Side-chain changes in a minibinder against an AraC/XylS-type HTH protein

The starting design was a 72-residue minibinder that laid two helices against an HTH araC/xylS-type domain-containing protein from Bacillota. The target sequence may represent just one domain of that protein.

Target: MDWMQGMSNAIDFMEAYLLEPIDVDAIARQAGSSTFHFMRMFNMLTGFTVGEYIRNRRLTLAGSELALSDAKVIDVALKYGYETHESFTKAFRQFHGITPSAARKLSAPPKSIGKL

Starting design: HLPGMTPEQKKAEEAYLIKAYPIATHFKRLAKNRLKQLGGGNSPDAKGLRKAIKDTTQKMKEAAKRYKLLMQ

The predicted pose of the binder on its target:
């Protein structure tokens, strides 16, 4: 129960600060756990590192924003923590299987990794 | 038996148990799904997931027992 509540708190914290720089020590504090124990437990339960989870969540939300709004690709890239259009396009294609430009033509979001 | 609890303490314990049970159910499901993805076996992750499922199951039983006693 206690570790599960801690994990739930940490996930809520990650989602609330999804676009901020990753601070695993702060996330682990939300779980009431050492950073090492939290990272181990998170990876065991999810199969992701914290960084992978956050990156995949950001790309999921970016895909939704491109498909459902008029936002420019570069503005979405910057919003979701990418410094260049090229780095965003590479990561986006690797994750979604299509380019950001192609995703804008969809009536629904492409691939998604939901909140845990 | 839970002697000495104030009405405020009983209300707080009830609220905690009501929230904690669905969280435990969720993480038990995550652990089972992850164990299935690994195909079972005896890897450190598989052993850790079995332990998490066992601990979660035991704590859900204890929470249910405490809730029944609290509502008497």
């Amino acid at each position: 129960m206690d570790w599960m509540q801690g994990m739930s708190n940490a996930i809520d914290f990650m989602e609330a600060y999804l676009l901020e720089p990753i601070d695993v020590d702060a996330i682990a504090r939300q779980a009431g756990s050492s950073t090492f124990h939290f990272m181990r437990m998170f990876n065991m339960l999810t199969g992701f590192t914290v960084g992978e989870y956050i990156r995949n969540r950001r790309l999921t939300l970016a895909g939704s924003e491109l498909a459902l709004s008029d936002a420019k690709v570069i503005d979405v890239a910057l919003k979701y923590g990418y410094e260049t259009h090229e780095s965003f396009t590479k990561a986006f294609r690797q994750f979604h299987g299509i380019t950001p430009s192609a995703a804008r033509k969809l009536s629904a979001p492409p691939k998604s990794i939901g909140k845990l | 038996h839970l002697p000495g609890m104030t009405p405020e303490q009983k209300k707080a314990e009830e609220a905690y148990l009501i929230k904690a049970y669905p969280i435990a159910t969720h993480f038990k499901r995550l652990a089972k799904n992850r164990l299935k993805q690994l195909g079972g076996g005896n890897s450190p992750d598989a052993k850790g997931l079995r332990k998490a499922i066992k601990d979660t199951t035991q704590k859900m039983k204890e929470a249910a027992k405490r809730y029944k006693l609290l509502m008497q």

The structures and binding effects here were all computed, not measured, and may be mistaken.

On the binder's first helix, Ile23, Ala24 and Phe27 covered the target's N-terminal region, with Phe27 against target Met4, Met7, Ser8 and Ile11. Further along, binder Arg34 lay across target Leu45, Thr46 and Gly47. From the second helix, Leu49 touched target Met44 and Leu45, and Asp45 formed a salt bridge with target Arg40. Each design was built on the best one so far, called the template, beginning with this one.

R34F with L49Y was predicted to be very damaging. The changes put aromatic rings in place of the arginine and leucine around target Leu45, and no reliable bound arrangement emerged. The rings may have been too bulky there, but neither could be blamed individually.

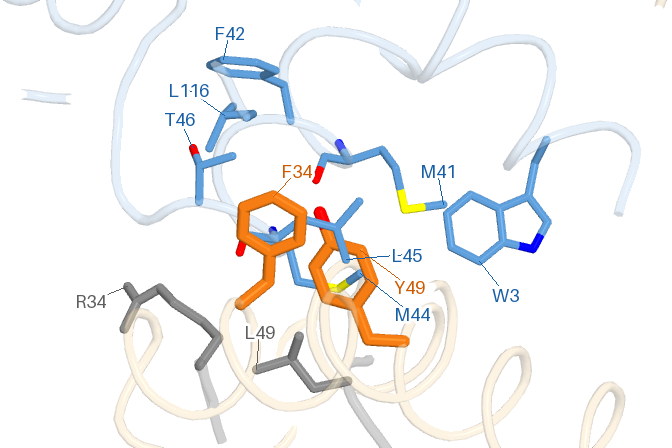
R34F and L49Y laid onto the earlier design's pose, with old side chains gray, new ones orange and target residues, including Met44, Leu45 and Thr46, blue. Here and below, any dashes link polar atoms that lie close in one sampled model; some don't hold up in repeat predictions, and the text doesn't count them.

With D45Y, predicted binding was much weaker. Tyrosine could not preserve the aspartate's salt bridge to target Arg40, which may have mattered in this template, although the complex was too uncertain to show what the ring did instead.

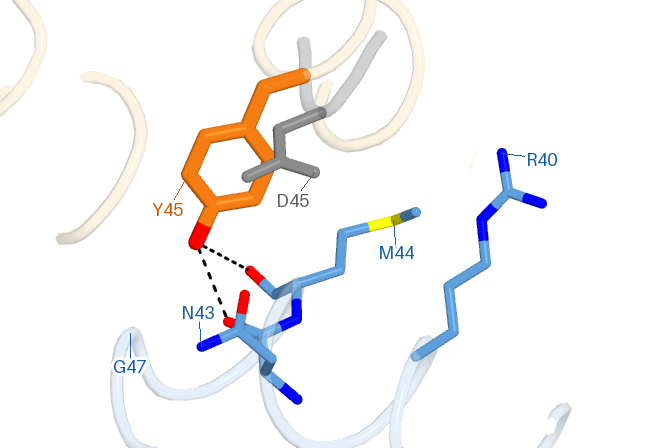
D45Y beside target Arg40, Asn43, Met44 and Gly47.

The L49I design was expected to be a weaker binder. Leucine had reached both Met44 and Leu45 of the target, whereas isoleucine reached only Met44, and contacts with target Met1 disappeared elsewhere. Isoleucine is similarly hydrophobic but branches closer to the backbone, so shape was a plausible cause.

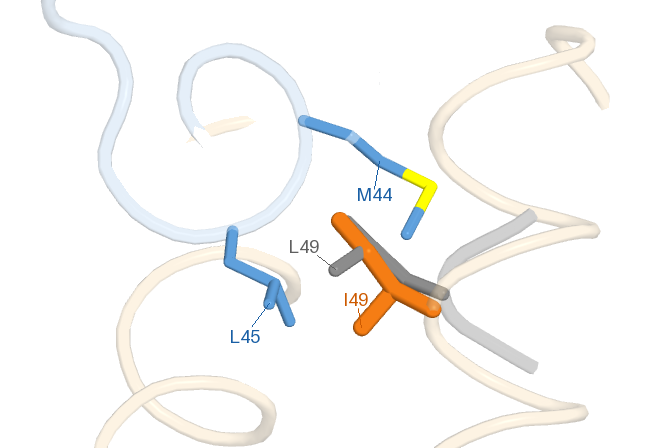
L49I with target Met44 and Leu45.

Combining F27L and R34E made predicted binding far weaker. One change shrank the side chain lying against the target's N-terminal helix, and the other reversed the charge beside target Leu45 to Gly47. The binder could no longer be placed with confidence.

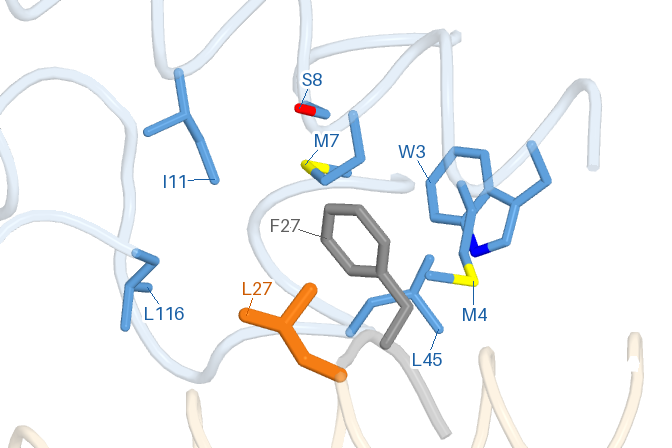
F27L among target Trp3, Met4, Met7, Ser8 and Ile11.

R34E alone was also predicted to be severely damaging. Again there was no dependable pose, so this change was enough without F27L. Arginine had lain where a target helix ends, and exposed backbone carbonyls at such sites generally suit a positive side chain better than a shorter, negative one.

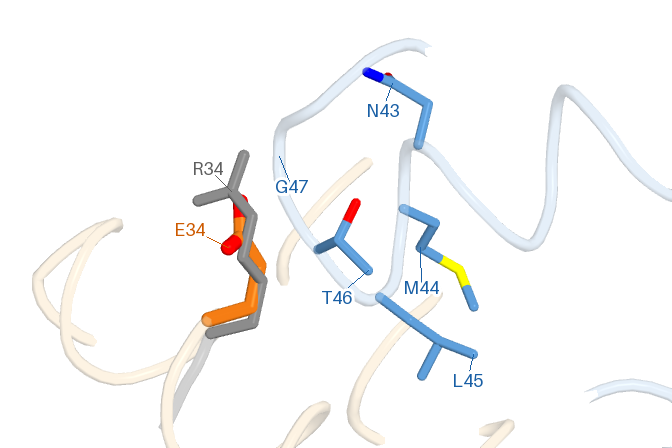
R34E laid onto the earlier design's pose, near target Asn43 through Gly47.

R29K was predicted to be advantageous, and this design became the template. Neither arginine nor lysine made a steady contact with the target. Elsewhere, binder Asp45 gained target Met44 and binder Thr56 gained target Trp3, while binder Ala24 lost target Met4. A small shift in seating is possible, but contacts at position 29 did not explain the gain.

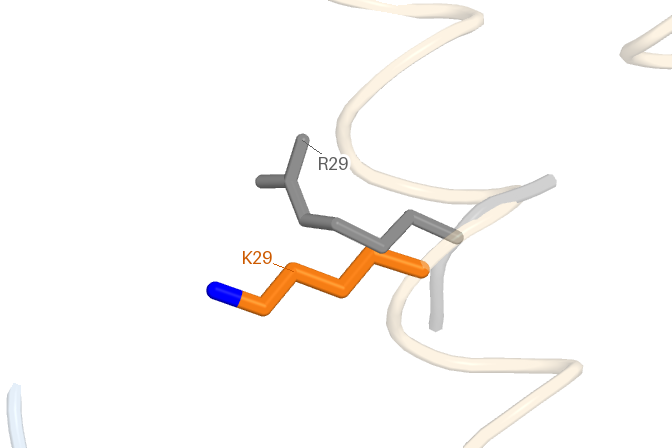
R29K, with no target residue near enough to be drawn.

Predicted binding fell with A52G. The alanine methyl group had rested against target Trp3, and glycine made no lasting contact. Binder Phe27 and Thr56 lost Trp3 too, despite new contacts with target Leu45 from the first helix. Removing the methyl probably loosened the packing around the tryptophan, and glycine may also have destabilized the helix.

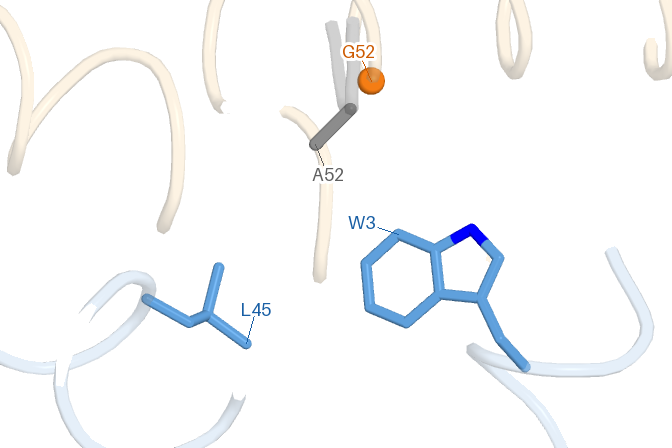
A52G near target Trp3 and Leu45.

G48N gave a design expected to bind more weakly. Glycine had only grazed target Met44, and asparagine made fuller contact with it, but binder Phe27, Ala52 and Thr56 all lost target Trp3. The added bulk may have bought a local contact at the cost of the fit further along the helix.

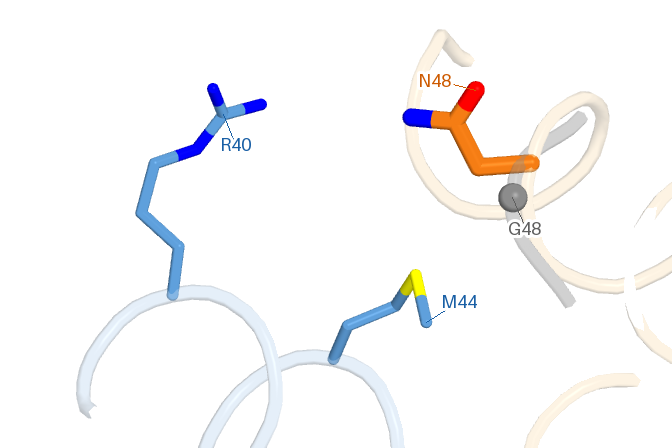
G48N beside target Arg40 and Met44.

The change D55N was predicted to be damaging. Aspartate had both touched and hydrogen-bonded to target Trp3, while asparagine did neither consistently, and the same three binder residues lost Trp3. A carboxylate is a stronger acceptor for the indole NH than an amide is, so Asp55 may have held the ring in position for its neighbours.

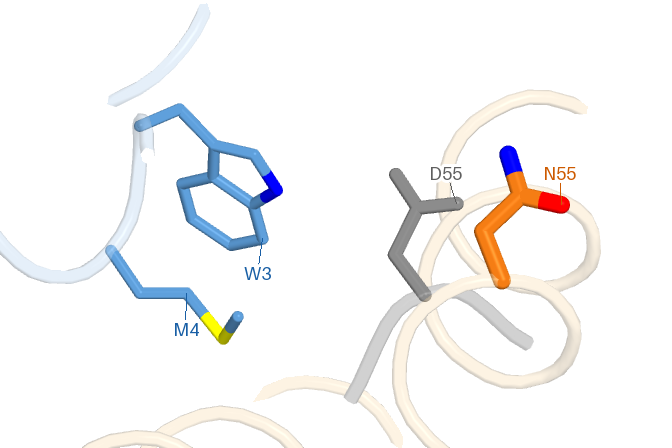
D55N with target Trp3 and Met4.

For L30E together with A31I, predicted binding was far weaker. Both original residues had lightly brushed target Leu45, with Leu30 also near target Leu116, and the variant had no trustworthy pose. A charge beside these leucines or crowding by the isoleucine could have been responsible, but the two were not tested apart.

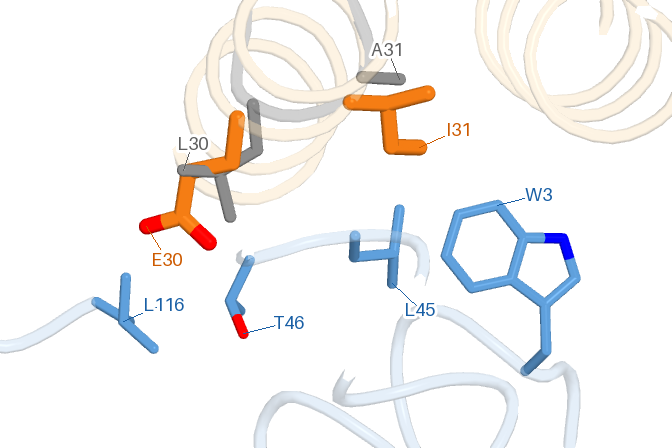
L30E and A31I laid onto the earlier design's pose, with target Trp3, Leu45, Thr46 and Leu116.

Pairing L49I with A52L produced what was expected to be a weaker binder. Ile49 kept target Met44 and Leu45 this time, and Leu52 added target Met41 and Met44 to the alanine's Trp3 contact. However, binder Phe27 and Thr56 lost Trp3. Since L49I had been unfavorable alone on the earlier template, the result did not establish that leucine was unsuitable at position 52.

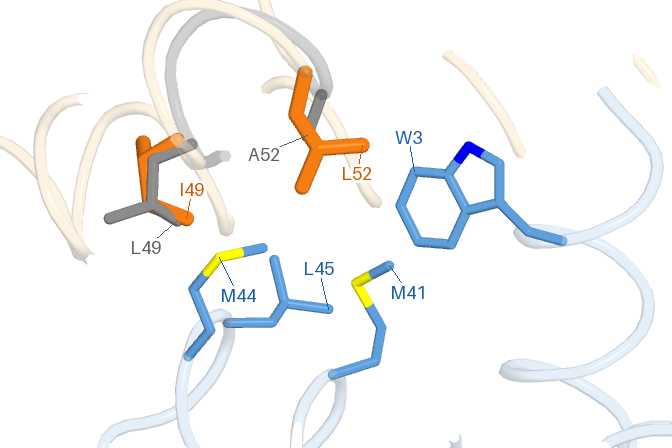
A52L and L49I among target Trp3, Met41, Met44 and Leu45.

H26A was predicted to be highly damaging. Histidine had lain against target Leu116 and hydrogen-bonded to its backbone, and alanine kept neither interaction. Binder Phe27 and Thr56 also slipped off target Trp3. The histidine seems to have tethered the first helix to the end of the target chain, a job for which a methyl group lacks both reach and polarity.

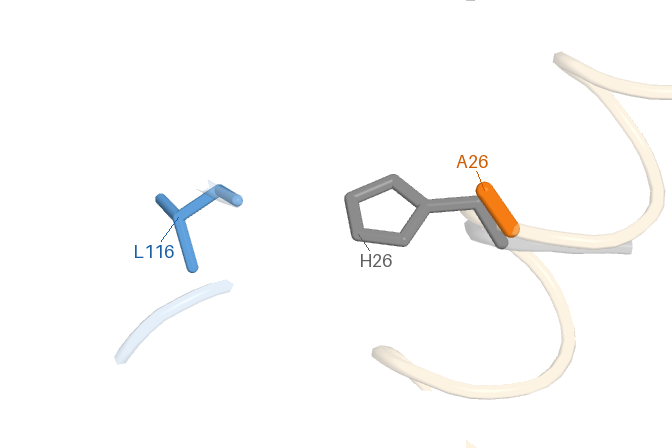
H26A next to target Leu116.

With A52M, predicted binding was stronger, and the change joined R29K in the template. Where alanine had touched only target Trp3, methionine reached Trp3, Met41, Met44 and Leu45. Binder Leu49 gave up target Leu45, but the other Trp3 contacts survived. A long, flexible, unbranched side chain could apparently fill this hydrophobic space without disturbing the tryptophan.

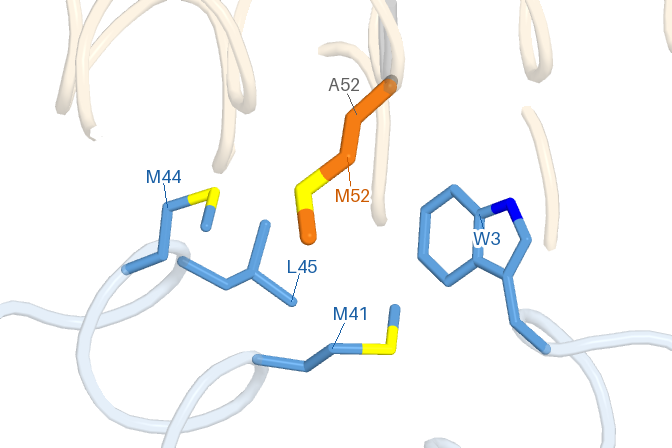
A52M among target Trp3, Met41, Met44 and Leu45.

R34E, repeated on this template, again left predicted binding much weaker. Here the arginine had donated a hydrogen bond to the backbone of target Met44, besides lying along Leu45, Thr46 and Gly47. Glutamate cannot ordinarily donate that bond, and no convincing complex was found. The extra packing from binder Met52 evidently did not compensate.

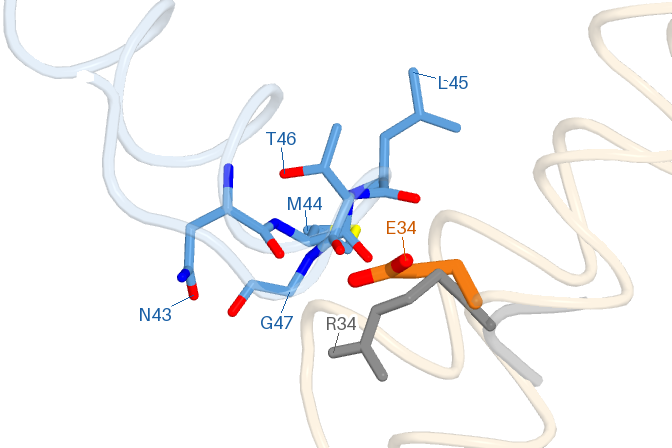
R34E overlaid on the earlier design's pose, with target Asn43, Met44, Leu45, Thr46 and Gly47.

P22N with D45Y was predicted to be advantageous, and both were carried into the template. Binder position 22 had no steady target contact before or after. Tyr45 exchanged the salt bridge to target Arg40 for a hydrogen bond to target Asn43 and stayed against Met44. Because D45Y alone had fared so poorly in the starting design, its effect appeared to depend on context. R29K and A52M may have made the salt bridge dispensable, or removing a proline may have helped the first helix. Neither new change could be credited alone.

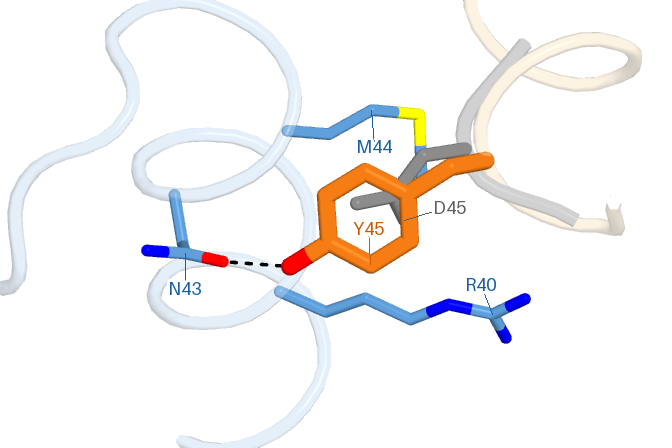
D45Y near target Arg40, Asn43 and Met44.

F27W with E62K was predicted to be tolerated, with about the same result as the template, which was retained. Trp27 covered much the same surface as phenylalanine and added hydrogen bonds to target Ser8 and the backbone of target Met4. Binder Ile23 gained target Gln5, binder Leu30 lost target Leu45, and position 62 made no steady contact with either side chain. The new hydrogen bonds came with no net gain, though opposing effects of the two changes could not be excluded.

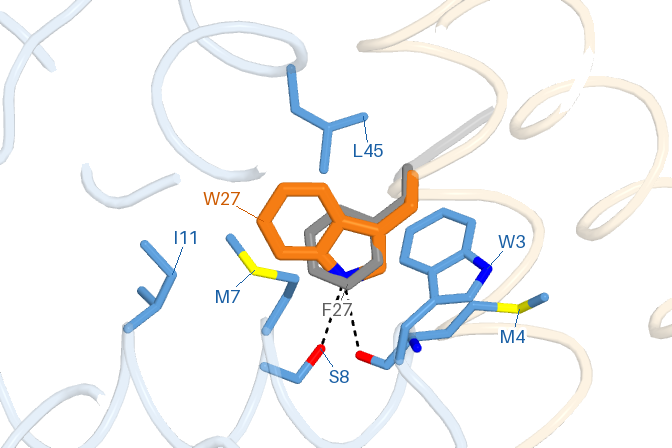
F27W with target Trp3, Met4, Met7, Ser8, Ile11 and Leu45.

The best design overall carried P22N, R29K, D45Y and A52M. It was expected to be a much stronger binder than the starting design, and its interface was modelled with confidence.

Final design: HLPGMTPEQKKAEEAYLIKAYNIATHFKKLAKNRLKQLGGGNSPYAKGLRKMIKDTTQKMKEAAKRYKLLMQ

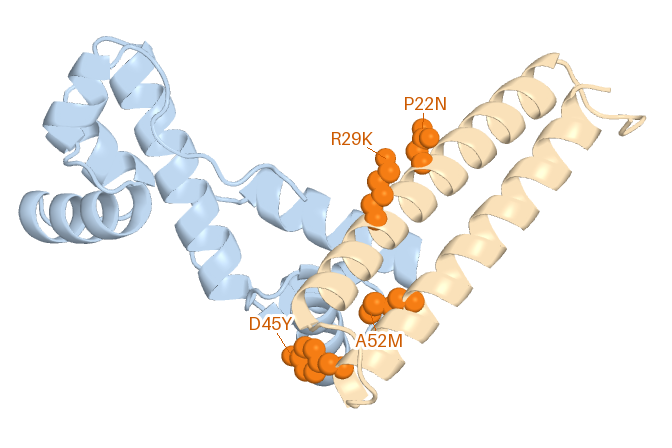
The whole final complex, with the target pale blue, the binder pale orange and the side chains that differ from the start as orange spheres.

For this target, the predictions favored hydrophobic coverage of the patch formed by Trp3, Met4, Met41, Met44 and Leu45. On the binder, that meant an aromatic ring at position 27, leucine at 49 and methionine at 52. Around that core they favored three polar anchors: His26 at target Leu116, Arg34 at the backbone of target Met44, and Asp55 at target Trp3. Lysine was preferred to arginine at binder position 29 for unclear reasons, and tyrosine at 45 was favored only alongside the other retained changes.

The predictions argued most strongly against a negative charge at binder position 34 and against trimming His26 to alanine. They also disfavored glycine at 52, isoleucine at 49, asparagine at 48 or 55, and the pairs R34F with L49Y and L30E with A31I. Several designs with weaker predicted binding gained a local contact while losing packing around target Trp3, so added bulk looked most promising where it left that packing intact.